Peptidase M23 domain protein and a nanobody: questions and answers on what improves the fit

The target is the Peptidase M23 domain-containing protein from Ancylostoma ceylanicum.

Target sequence, numbered from its first residue: MLLLTNALFALVTTAHGLGCMVKVCSGNEKNDLRRCPDVDGSCGNYHSERSNGEIVDGVDIRCPANAPVYAPIEGEMYFWRPFGGANDKACADHGARIEGSGQWQGYAVHISSVKLDFYGGKVTAGEEIGKAVDRNCFEEGAQKDVEPHIEMKLYKEGKLIDPTYHLQNCMCTGQICESNSKNKLLGEPFKSDK

Starting binder, a nanobody, numbered straight along its chain: QVQLQESGGGSVQAGGSLRLSCVASGSLSSIGIVDWYRQAPGKQRELVAGINSDGNTIYGDFVKGRFTISRDNAKNTVYLQMDSLKPEDTAVYYCAAIPESEWESGRLYWGHGTQVTVSS

This is the structural model for those sequences.
Amino acid sequence: MLLLTNALFALVTTAHGLGCMVKVCSGNEKNDLRRCPDVDGSCGNYHSERSNGEIVDGVDIRCPANAPVYAPIEGEMYFWRPFGGANDKACADHGARIEGSGQWQGYAVHISSVKLDFYGGKVTAGEEIGKAVDRNCFEEGAQKDVEPHIEMKLYKEGKLIDPTYHLQNCMCTGQICESNSKNKLLGEPFKSDK
Amino acid sequence: QVQLQESGGGSVQAGGSLRLSCVASGSLSSIGIVDWYRQAPGKQRELVAGINSDGNTIYGDFVKGRFTISRDNAKNTVYLQMDSLKPEDTAVYYCAAIPESEWESGRLYWGHGTQVTVSS
């Protein structure tokens, strides 16, 4: 009898695998990125080039405005303003920083374009932290019609790294293995020092 | 290491005023973004007000024009003027900062908090 209760709890605690992020946006079970190419010709993968020539420092995860957003990792969450308080971007200047704990010790995640339900405290992976805002609310032209998304950056020991493996290709519990040879999504990509 | 020191808390009767200060010191000499939070026992942390290096401000919805955040860059200090205080404003008030030099690394620095008590 005791084993049945503990087995259910254990299944929940092992569902995420080592080094794997959970679903970040409601309705996006695989953490798919926004469409590529998008209507403005751009993509949202790590180190992709924006239509204005700027290089992406994170990834753009498909997420409609008002969709629930979940903590991708366990840790301590803080309110973060991704646009530094710029008045012309105020409509989307909401986000979170999560300083990881447990298996995520030494990692930090920045999530942009999320209106938080609370402004700090401990979070568990998969806990709802707020709702996505319209990231494109201040954009003009074709960029206004880019697929709705939130943005994520991942840091390890203060250094920006590619989050794609942790978001999408973390299929092999206990090892970094690819069911395919497409490690190009996992941080083998453009030069990170651009 | 950046250290933040809050001051100006205390007890006041309802309708009164207090002015909180947040001073950054230590190895970093300039404040980037500074936000004020408050937390009462058993309650979630609330955003009170925030200000960036350009002086752009945000306020929590409950503030309703009663509080004003400002900064003095020469003194590396951010102020929170609190007017028309109500008993429900009773809480510990914390400042938190991201120094300009550490924006990309993303680490927040927190003060230890200052108690504000508003008696009816």

Nobody has made or tested any binder described here; the structures and the effects on binding are all computed predictions.

The starting design is the first reference. Would the variant carrying N52D, in CDR2, and R107Y, in CDR3, outcompete it for the target?

No, plausibly it would lose; the predicted binding is worse. In the reference, the side chain of the binder's Asn52 hydrogen-bonds to the backbone of the target's Gly84 and Gly85, two loop residues, and rests against Gly85. The binder's Arg107 only grazes the target's Arg97. The model settles on no dependable placement for either new side chain, so their contacts can't be read. One inference is that a negative charge suits this stretch of loop backbone less well than asparagine's neutral amide. Because Arg107 changes too, the loss can't be pinned on position 52. The reference stays as it is.

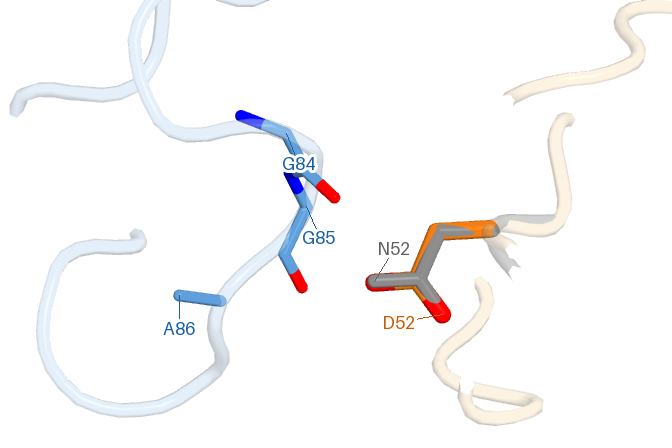
N52D in close-up, laid onto the earlier design's pose, with the old side chain gray, the new one orange and the target's Gly84, Gly85 and Ala86 blue. These views use one predicted model apiece and draw its polar contacts as dashes; the description keeps to bonds found in a majority of the models.

Is the S105T variant, with one replacement in CDR3, a stronger or weaker binder than the reference?

Weaker, and by a large margin in the prediction. The binder's Ser105 has only a light touch on the target's His110, a strand residue, so little contact is there to lose. Threonine keeps the hydroxyl and adds a methyl group, and its position in the variant isn't predicted with confidence. The extra bulk may be unwelcome in this setting, but that is an inference, and the contacts alone don't account for so large a drop. Ser105 remains in the reference.

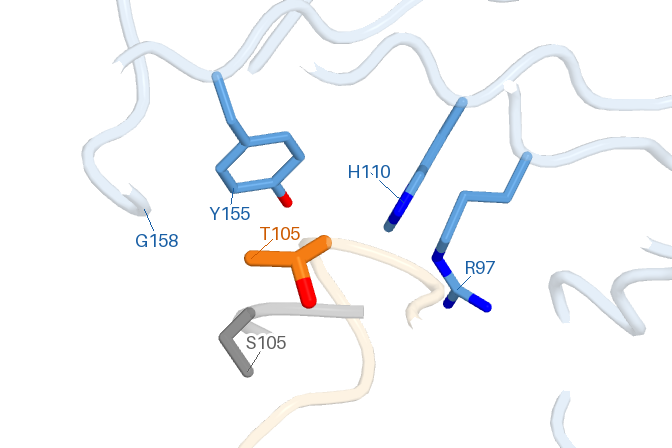
S105T in close-up, laid onto the earlier design's pose, with the target's Arg97, His110, Tyr155 and Gly158.

Is binding to the target preserved in the variant with I98T and R107V, both in CDR3?

No, it's reduced, and the predicted loss is large. In the reference, the binder's Ile98 brushes the target's Trp80 and the binder's Arg107 brushes Arg97. Neither contact is substantial. Threonine is more polar than isoleucine, which may suit a spot beside a tryptophan less well. Valine takes away arginine's length and positive charge, yet moving a positive charge away from the target's own arginine brings no predicted benefit. The variant's contacts are unresolved, and the two replacements can't be separated. Both are dropped.

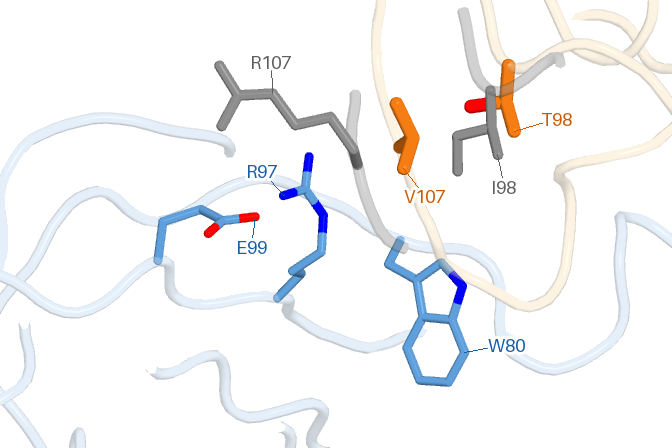
R107V and I98T in close-up, with the target's Trp80, Arg97 and Glu99.

N52D in CDR2 together with G106D in CDR3: keep or toss, binding-wise?

Toss; binding is predicted to worsen greatly. The first replacement takes away the neutral amide that bonds to the backbone of the target's Gly84 and Gly85. The second puts a charged side chain where the binder has only a glycine, lightly touching the target's Arg97 and His110. A negative charge near an arginine sounds attractive, but no such pairing can be read from the model, which leaves both aspartates uncertain. A plausible inference is that position 106 has little room for a side chain. The two changes come as a pair, so neither takes the blame alone, and the reference is unchanged.

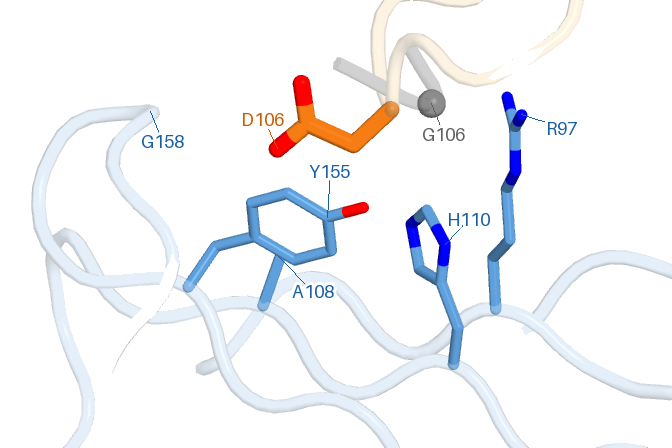
G106D in close-up, with the target's Arg97, Ala108, His110, Tyr155 and Gly158.

Suppose you are deciding whether to order the variant with S105G and L108Y, both in CDR3. Does it bind the target better or worse than the reference?

Worse; binding is predicted to drop. The binder's Ser105 touches His110 only lightly, while its Leu108 packs against the target's Tyr78, a strand residue. Tyrosine could in principle stack on another tyrosine, but the model gives no reliable view of it doing so. Tyrosine is also much larger than leucine, and its size may be the difficulty. Glycine, meanwhile, removes the serine side chain altogether and makes the loop more flexible. Which change matters more is unknown. Ser105 and Leu108 both stay.

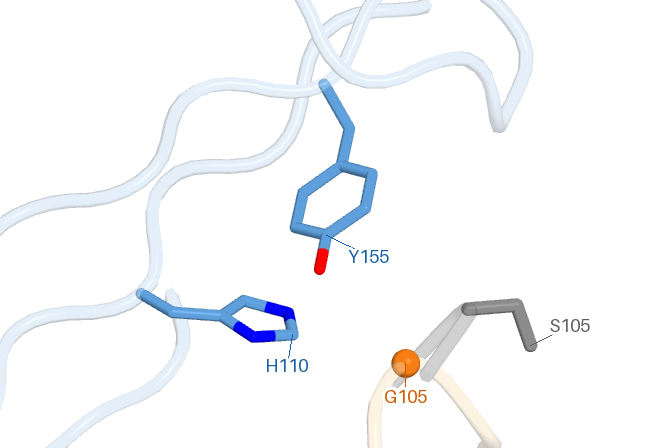
S105G in close-up, with the target's His110 and Tyr155.

Would the variant with N52S, in CDR2, and E104R, in CDR3, outcompete the reference for the target?

No, plausibly it would lose; binding is predicted to be worse. Here the new contacts can be read. Ser52 still rests on the target's Gly85 but makes none of asparagine's hydrogen bonds to the loop backbone, perhaps because its side chain is shorter. At position 104, the backbone hydrogen bond from the binder to the target's Tyr155 disappears, and Arg104 merely skims Trp80 and Tyr155. The binder's Tyr37, a framework residue, also loses its packing on the target's Tyr119. The losses fit the outcome, though they can't be shared out between the replacements. Neither is carried forward.

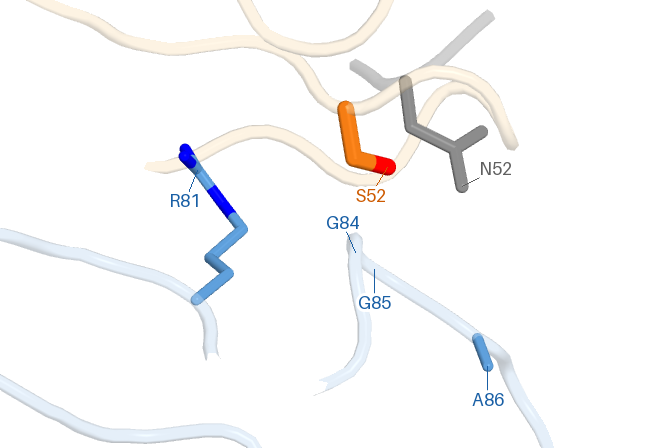
N52S in close-up, with the target's Arg81, Gly84, Gly85 and Ala86.

Is the variant with I33D, in CDR1, and L108E, in CDR3, a stronger or weaker binder than the reference?

Weaker, with a large predicted loss. Each replacement swaps a greasy side chain for an acidic one. The binder's Ile33 packs on the target's Arg81 and Gly84, and its Leu108 packs on Tyr78. An aspartate facing Arg81 might seem a good match, but the binder's Asp35 already forms a salt bridge with that arginine. The likely cost is nonpolar surface given up at two packed positions, an inference, since the model can't place the new side chains firmly. The reference keeps Ile33 and Leu108.

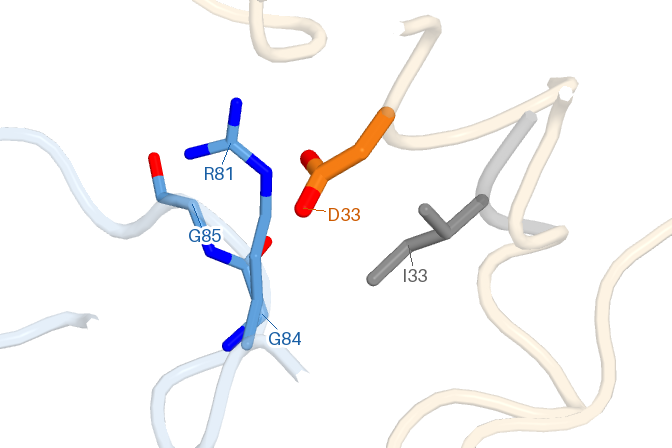
I33D in close-up, with the target's Arg81, Gly84 and Gly85.

Is binding to the target preserved in the L108Q variant, with its single replacement in CDR3?

Preserved and improved, according to the prediction. Gln108 still packs on the target's Tyr78, as leucine did, and its side chain adds a hydrogen bond to the backbone of Phe79, the next residue along the strand. The binder's Leu47, in the framework, also gains packing on Phe79. The inference is that glutamine suits this spot because it is long enough to cover the tyrosine and polar enough to bond with the strand beside it, without carrying a charge. As the only change, L108Q can take the credit. It is carried forward, and the design with Gln108 is now the reference.

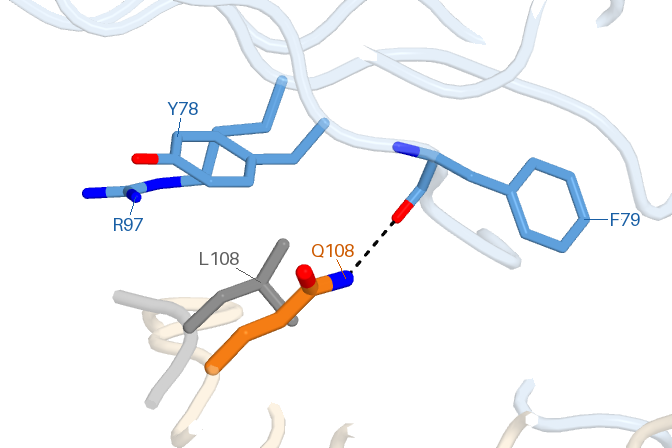
L108Q in close-up, with the target's Tyr78, Phe79 and Arg97.

N52Y in CDR2 together with S105T in CDR3: keep or toss, binding-wise?

Keep; binding is predicted to improve. Asn52 gives up its side-chain hydrogen bonds to the backbone of Gly84 and Gly85. In exchange, Tyr52 hydrogen-bonds to the target's Arg81 and packs on both Arg81 and Gly85. At position 105, the binder's backbone keeps its hydrogen bond to Arg97 but no longer has one to His110. The binder's Glu104 gains a backbone hydrogen bond to Trp80. There are costs: Ile33 loses its packing on Gly84, and Asn56 loses both its hydrogen bond to Gly85 and its packing on Asn87. A reasonable inference is that tyrosine's broad aromatic ring suits the arginine. S105T alone was predicted to be harmful in the starting design, so its share here is unclear. Both replacements join the reference.

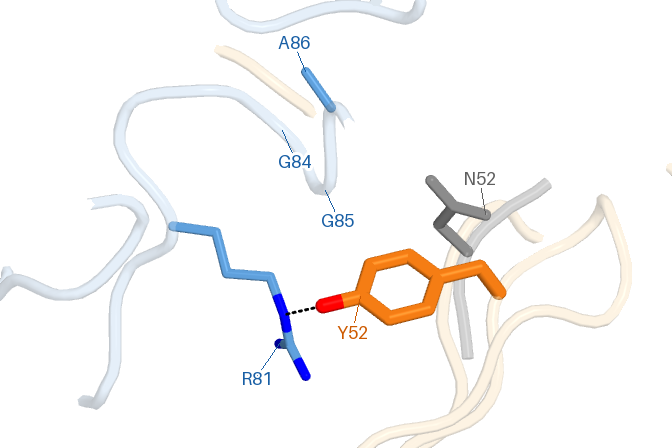
N52Y in close-up, with the target's Arg81, Gly84, Gly85 and Ala86.

Suppose you are deciding whether to order the variant with G32A and I33T, neighbors in CDR1. Does it bind the target better or worse than the reference?

Worse; binding is predicted to drop sharply. Position 32 makes no steady contact with the target before or after the change. At position 33, isoleucine's packing on the target's Arg81 shrinks to a slight touch from threonine, which is smaller and more polar. Tyr52 gains packing on Gly84, but Glu104 loses its backbone hydrogen bond to Trp80. Weaker nonpolar packing at position 33 is a likely contributor, although G32A could also matter by altering the loop's shape. Gly32 and Ile33 stay in place.

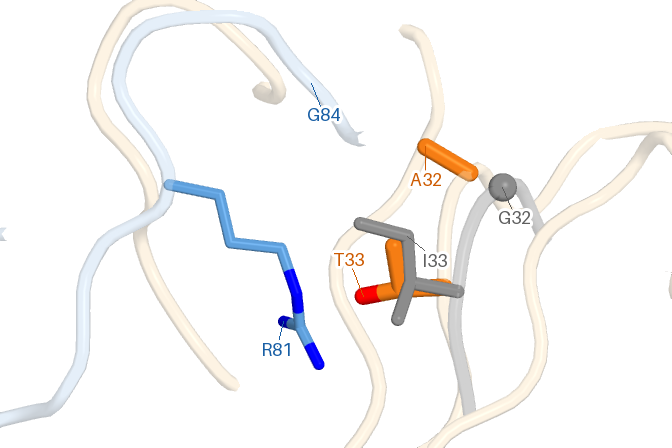
I33T and G32A in close-up, with the target's Arg81 and Gly84.

Would the Q108L variant, which restores the original CDR3 leucine in the current reference, outcompete that reference?

No, plausibly it would lose, and by a large predicted margin. In the present reference, Gln108 packs on the target's Tyr78. Leucine could offer nonpolar packing there, as it did in the starting design, but the model no longer places it with confidence. The inference is that a side chain with some polarity serves this edge of the strand better than a purely greasy one. This is a single replacement, so the comparison is clean, and it agrees with the earlier exchange in the opposite direction. Gln108 stays.

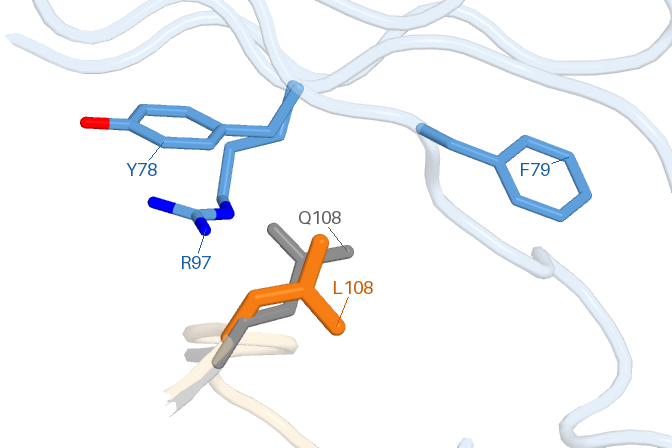
Q108L in close-up, laid onto the earlier design's pose, with the target's Tyr78, Phe79 and Arg97.

Is the variant with E100D and W103Q, both in CDR3, a stronger or weaker binder than the reference?

Weaker, with a large predicted loss. Position 100 has no steady contact with the target in either version, and aspartate keeps glutamate's charge on a shorter side chain. The visible change is at position 103. There, the tryptophan side chain hydrogen-bonds to the backbone of the target's Gly84 and packs against that residue, while glutamine only skims Trp80 and Gly84. Losing a large nonpolar surface for a polar side chain is a plausible cause, though E100D came along with it and can't be ruled out. Neither replacement is kept.

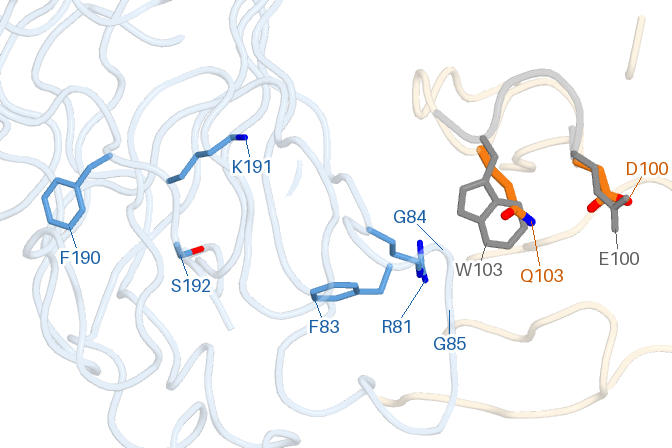
W103Q and E100D in close-up, with the target's Arg81, Phe83, Gly84, Gly85, Phe190, Lys191 and Ser192.

Is binding to the target preserved in the Q108W variant, with its one replacement in CDR3?

No, it's reduced, and the prediction makes the loss large. Gln108 packs on the target's Tyr78. Tryptophan offers a wide aromatic surface that might be expected to like a tyrosine, yet the model finds no trustworthy position for it. The simplest inference is size: the indole ring is much bulkier than glutamine's slender chain and may not fit between the two proteins. With nothing else altered, the predicted loss belongs to this replacement. The reference keeps Gln108.

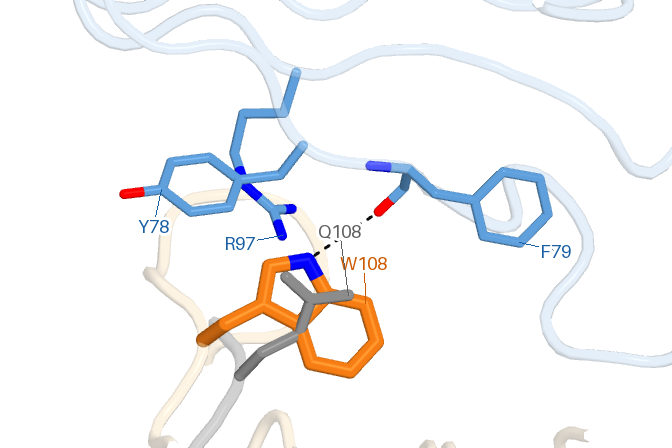
Q108W in close-up, with the target's Tyr78, Phe79 and Arg97.

I33Q in CDR1 together with T105A in CDR3: keep or toss, binding-wise?

Toss; binding is predicted to worsen greatly. The binder's Ile33 packs on the target's Arg81, and glutamine would put a polar amide in place of that nonpolar side chain. At position 105, the reference's hydrogen bond to Arg97 comes from the binder's backbone, so alanine doesn't directly remove the bonding group. It does remove threonine's hydroxyl and some bulk. The new contacts can't be read with any confidence. Loss of nonpolar character at position 33 is a fair inference for part of the drop, but the pair can't be untangled. Ile33 and Thr105 remain.

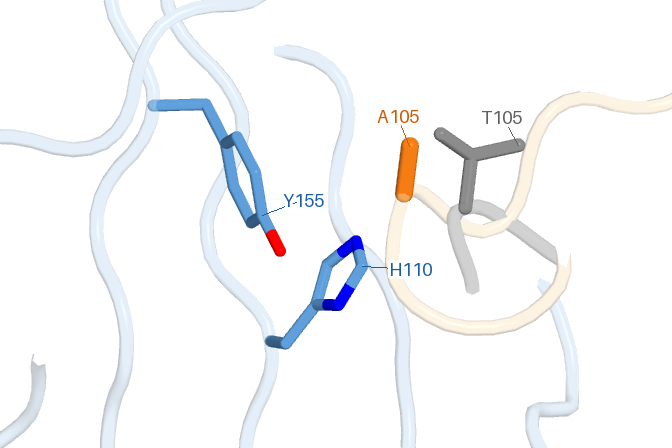
T105A in close-up, with the target's His110 and Tyr155.

Suppose you are deciding whether to order the T105V variant, a single replacement in CDR3. Does it bind the target better or worse than the reference?

Worse; binding is predicted to drop sharply. Valine is close to threonine in size and shape, but has a methyl group where threonine has its hydroxyl. The contact seen in the reference, a hydrogen bond to the target's Arg97, is made by the binder's backbone, which valine also has. So the listed contact doesn't explain the result. One may infer that the hydroxyl's polarity matters in this setting, but the model doesn't show how. Thr105 stays in the reference.

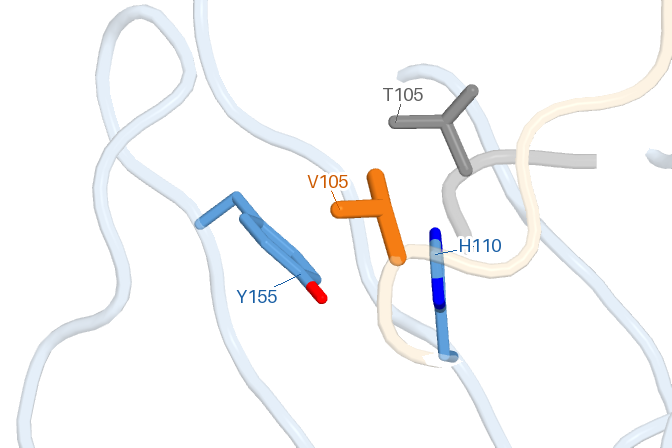
T105V in close-up, with the target's His110 and Tyr155.

Would the variant with I33W, in CDR1, and R107Y, in CDR3, outcompete the reference for the target?

No, plausibly it would lose, and the predicted gap is large. Tryptophan is nonpolar like isoleucine but far bulkier, and the place it would fill is where Ile33 packs on the target's Arg81. Crowding is a sensible inference. The binder's Arg107 only brushes the target's Arg97, so exchanging it for tyrosine gives up little visible contact. Neither new side chain is placed reliably, and the replacements were made together, so the blame stays shared. Ile33 and Arg107 are retained.

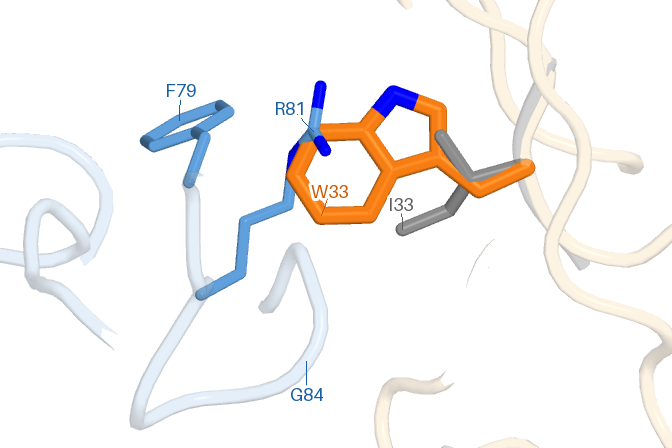
I33W in close-up, laid onto the earlier design's pose, with the target's Phe79, Arg81 and Gly84.

Is the variant with S101E and W103L, both in CDR3, a stronger or weaker binder than the reference?

Stronger, in the prediction. At first sight the contacts at the changed positions argue otherwise. Glu101 makes no steady contact with the target, just as Ser101 made none. Leu103 touches Trp80, Arg81 and Gly84 only lightly, giving up tryptophan's hydrogen bond to the Gly84 backbone and its packing there. The gain shows up next door, where the binder's Glu104 now forms a salt bridge with the target's Lys153, a strand residue. That pairing of opposite charges is a plausible reason for the improvement, but the model doesn't reveal which replacement brings it about. Both are carried forward.

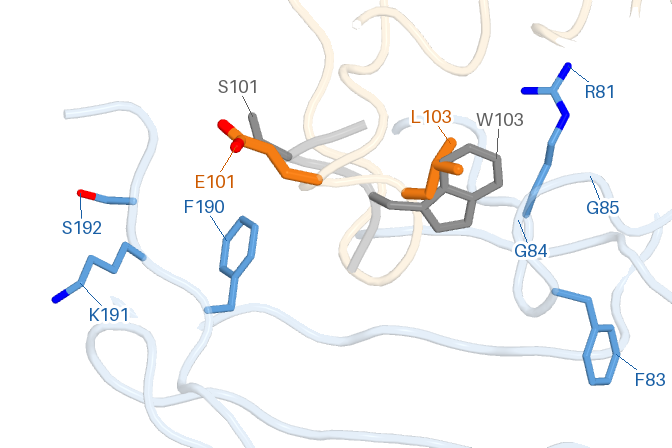
W103L and S101E in close-up, with the target's Arg81, Phe83, Gly84, Gly85, Phe190, Lys191 and Ser192.

This last variant is the overall best. It differs from the starting design by N52Y, S101E, W103L, S105T and L108Q, and it is predicted to bind far better than that design, through an interface modelled with confidence.

Sequence of the best design: QVQLQESGGGSVQAGGSLRLSCVASGSLSSIGIVDWYRQAPGKQRELVAGIYSDGNTIYGDFVKGRFTISRDNAKNTVYLQMDSLKPEDTAVYYCAAIPEEELETGRQYWGHGTQVTVSS

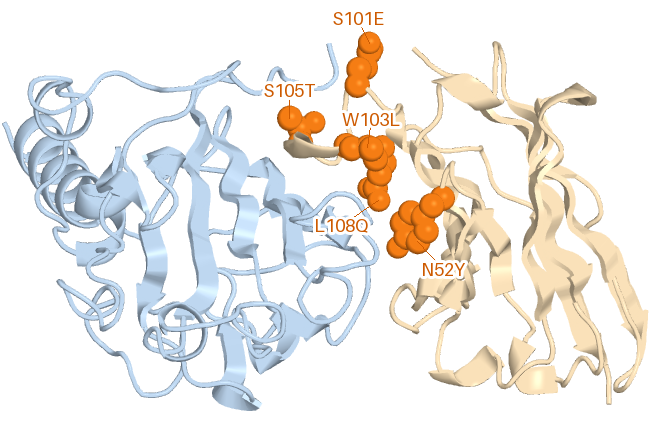
The whole final complex, with the target pale blue, the binder pale orange, and the side chains that differ from the start shown as orange spheres.

What, then, does this target want from a binder, as far as the predictions go? At the center is the target's Arg81. The predictions favor meeting it with three different side chains: Asp35 for a salt bridge, Tyr52 for a hydrogen bond and packing, and Ile33 for nonpolar packing. Position 33 seems to want a medium-sized nonpolar residue. Aspartate, threonine, glutamine and tryptophan all came out far worse there, though always alongside a second change. At position 52, tyrosine came with the gain, while aspartate and serine came with losses, again always in company.

Position 108 gives the clearest lesson, because glutamine, leucine and tryptophan were each compared singly. The predictions favor glutamine, which is slim, uncharged and polar, against Tyr78 and the neighboring strand. Leucine is weaker and tryptophan is too much; tyrosine and glutamate also fared badly, each with a partner.

In the rest of CDR3, Glu104 is worth keeping for its salt bridge with Lys153, and Gly106 is best left without a side chain. Leucine is accepted at 103, where glutamine was not, though both came in pairs. Position 105 depends on its surroundings: threonine hurt the starting design but belongs to the best one, where valine in its place is predicted to be costly.

The framework contributes too, with Tyr37, Gln44, Arg45 and Leu47 lying along the target's Phe79 and its loop from Phe118 to Gly120. The predictions advise against acidic side chains placed where they gain no clear partner, bulky rings forced into positions 33 or 108, and polar replacements for Ile33.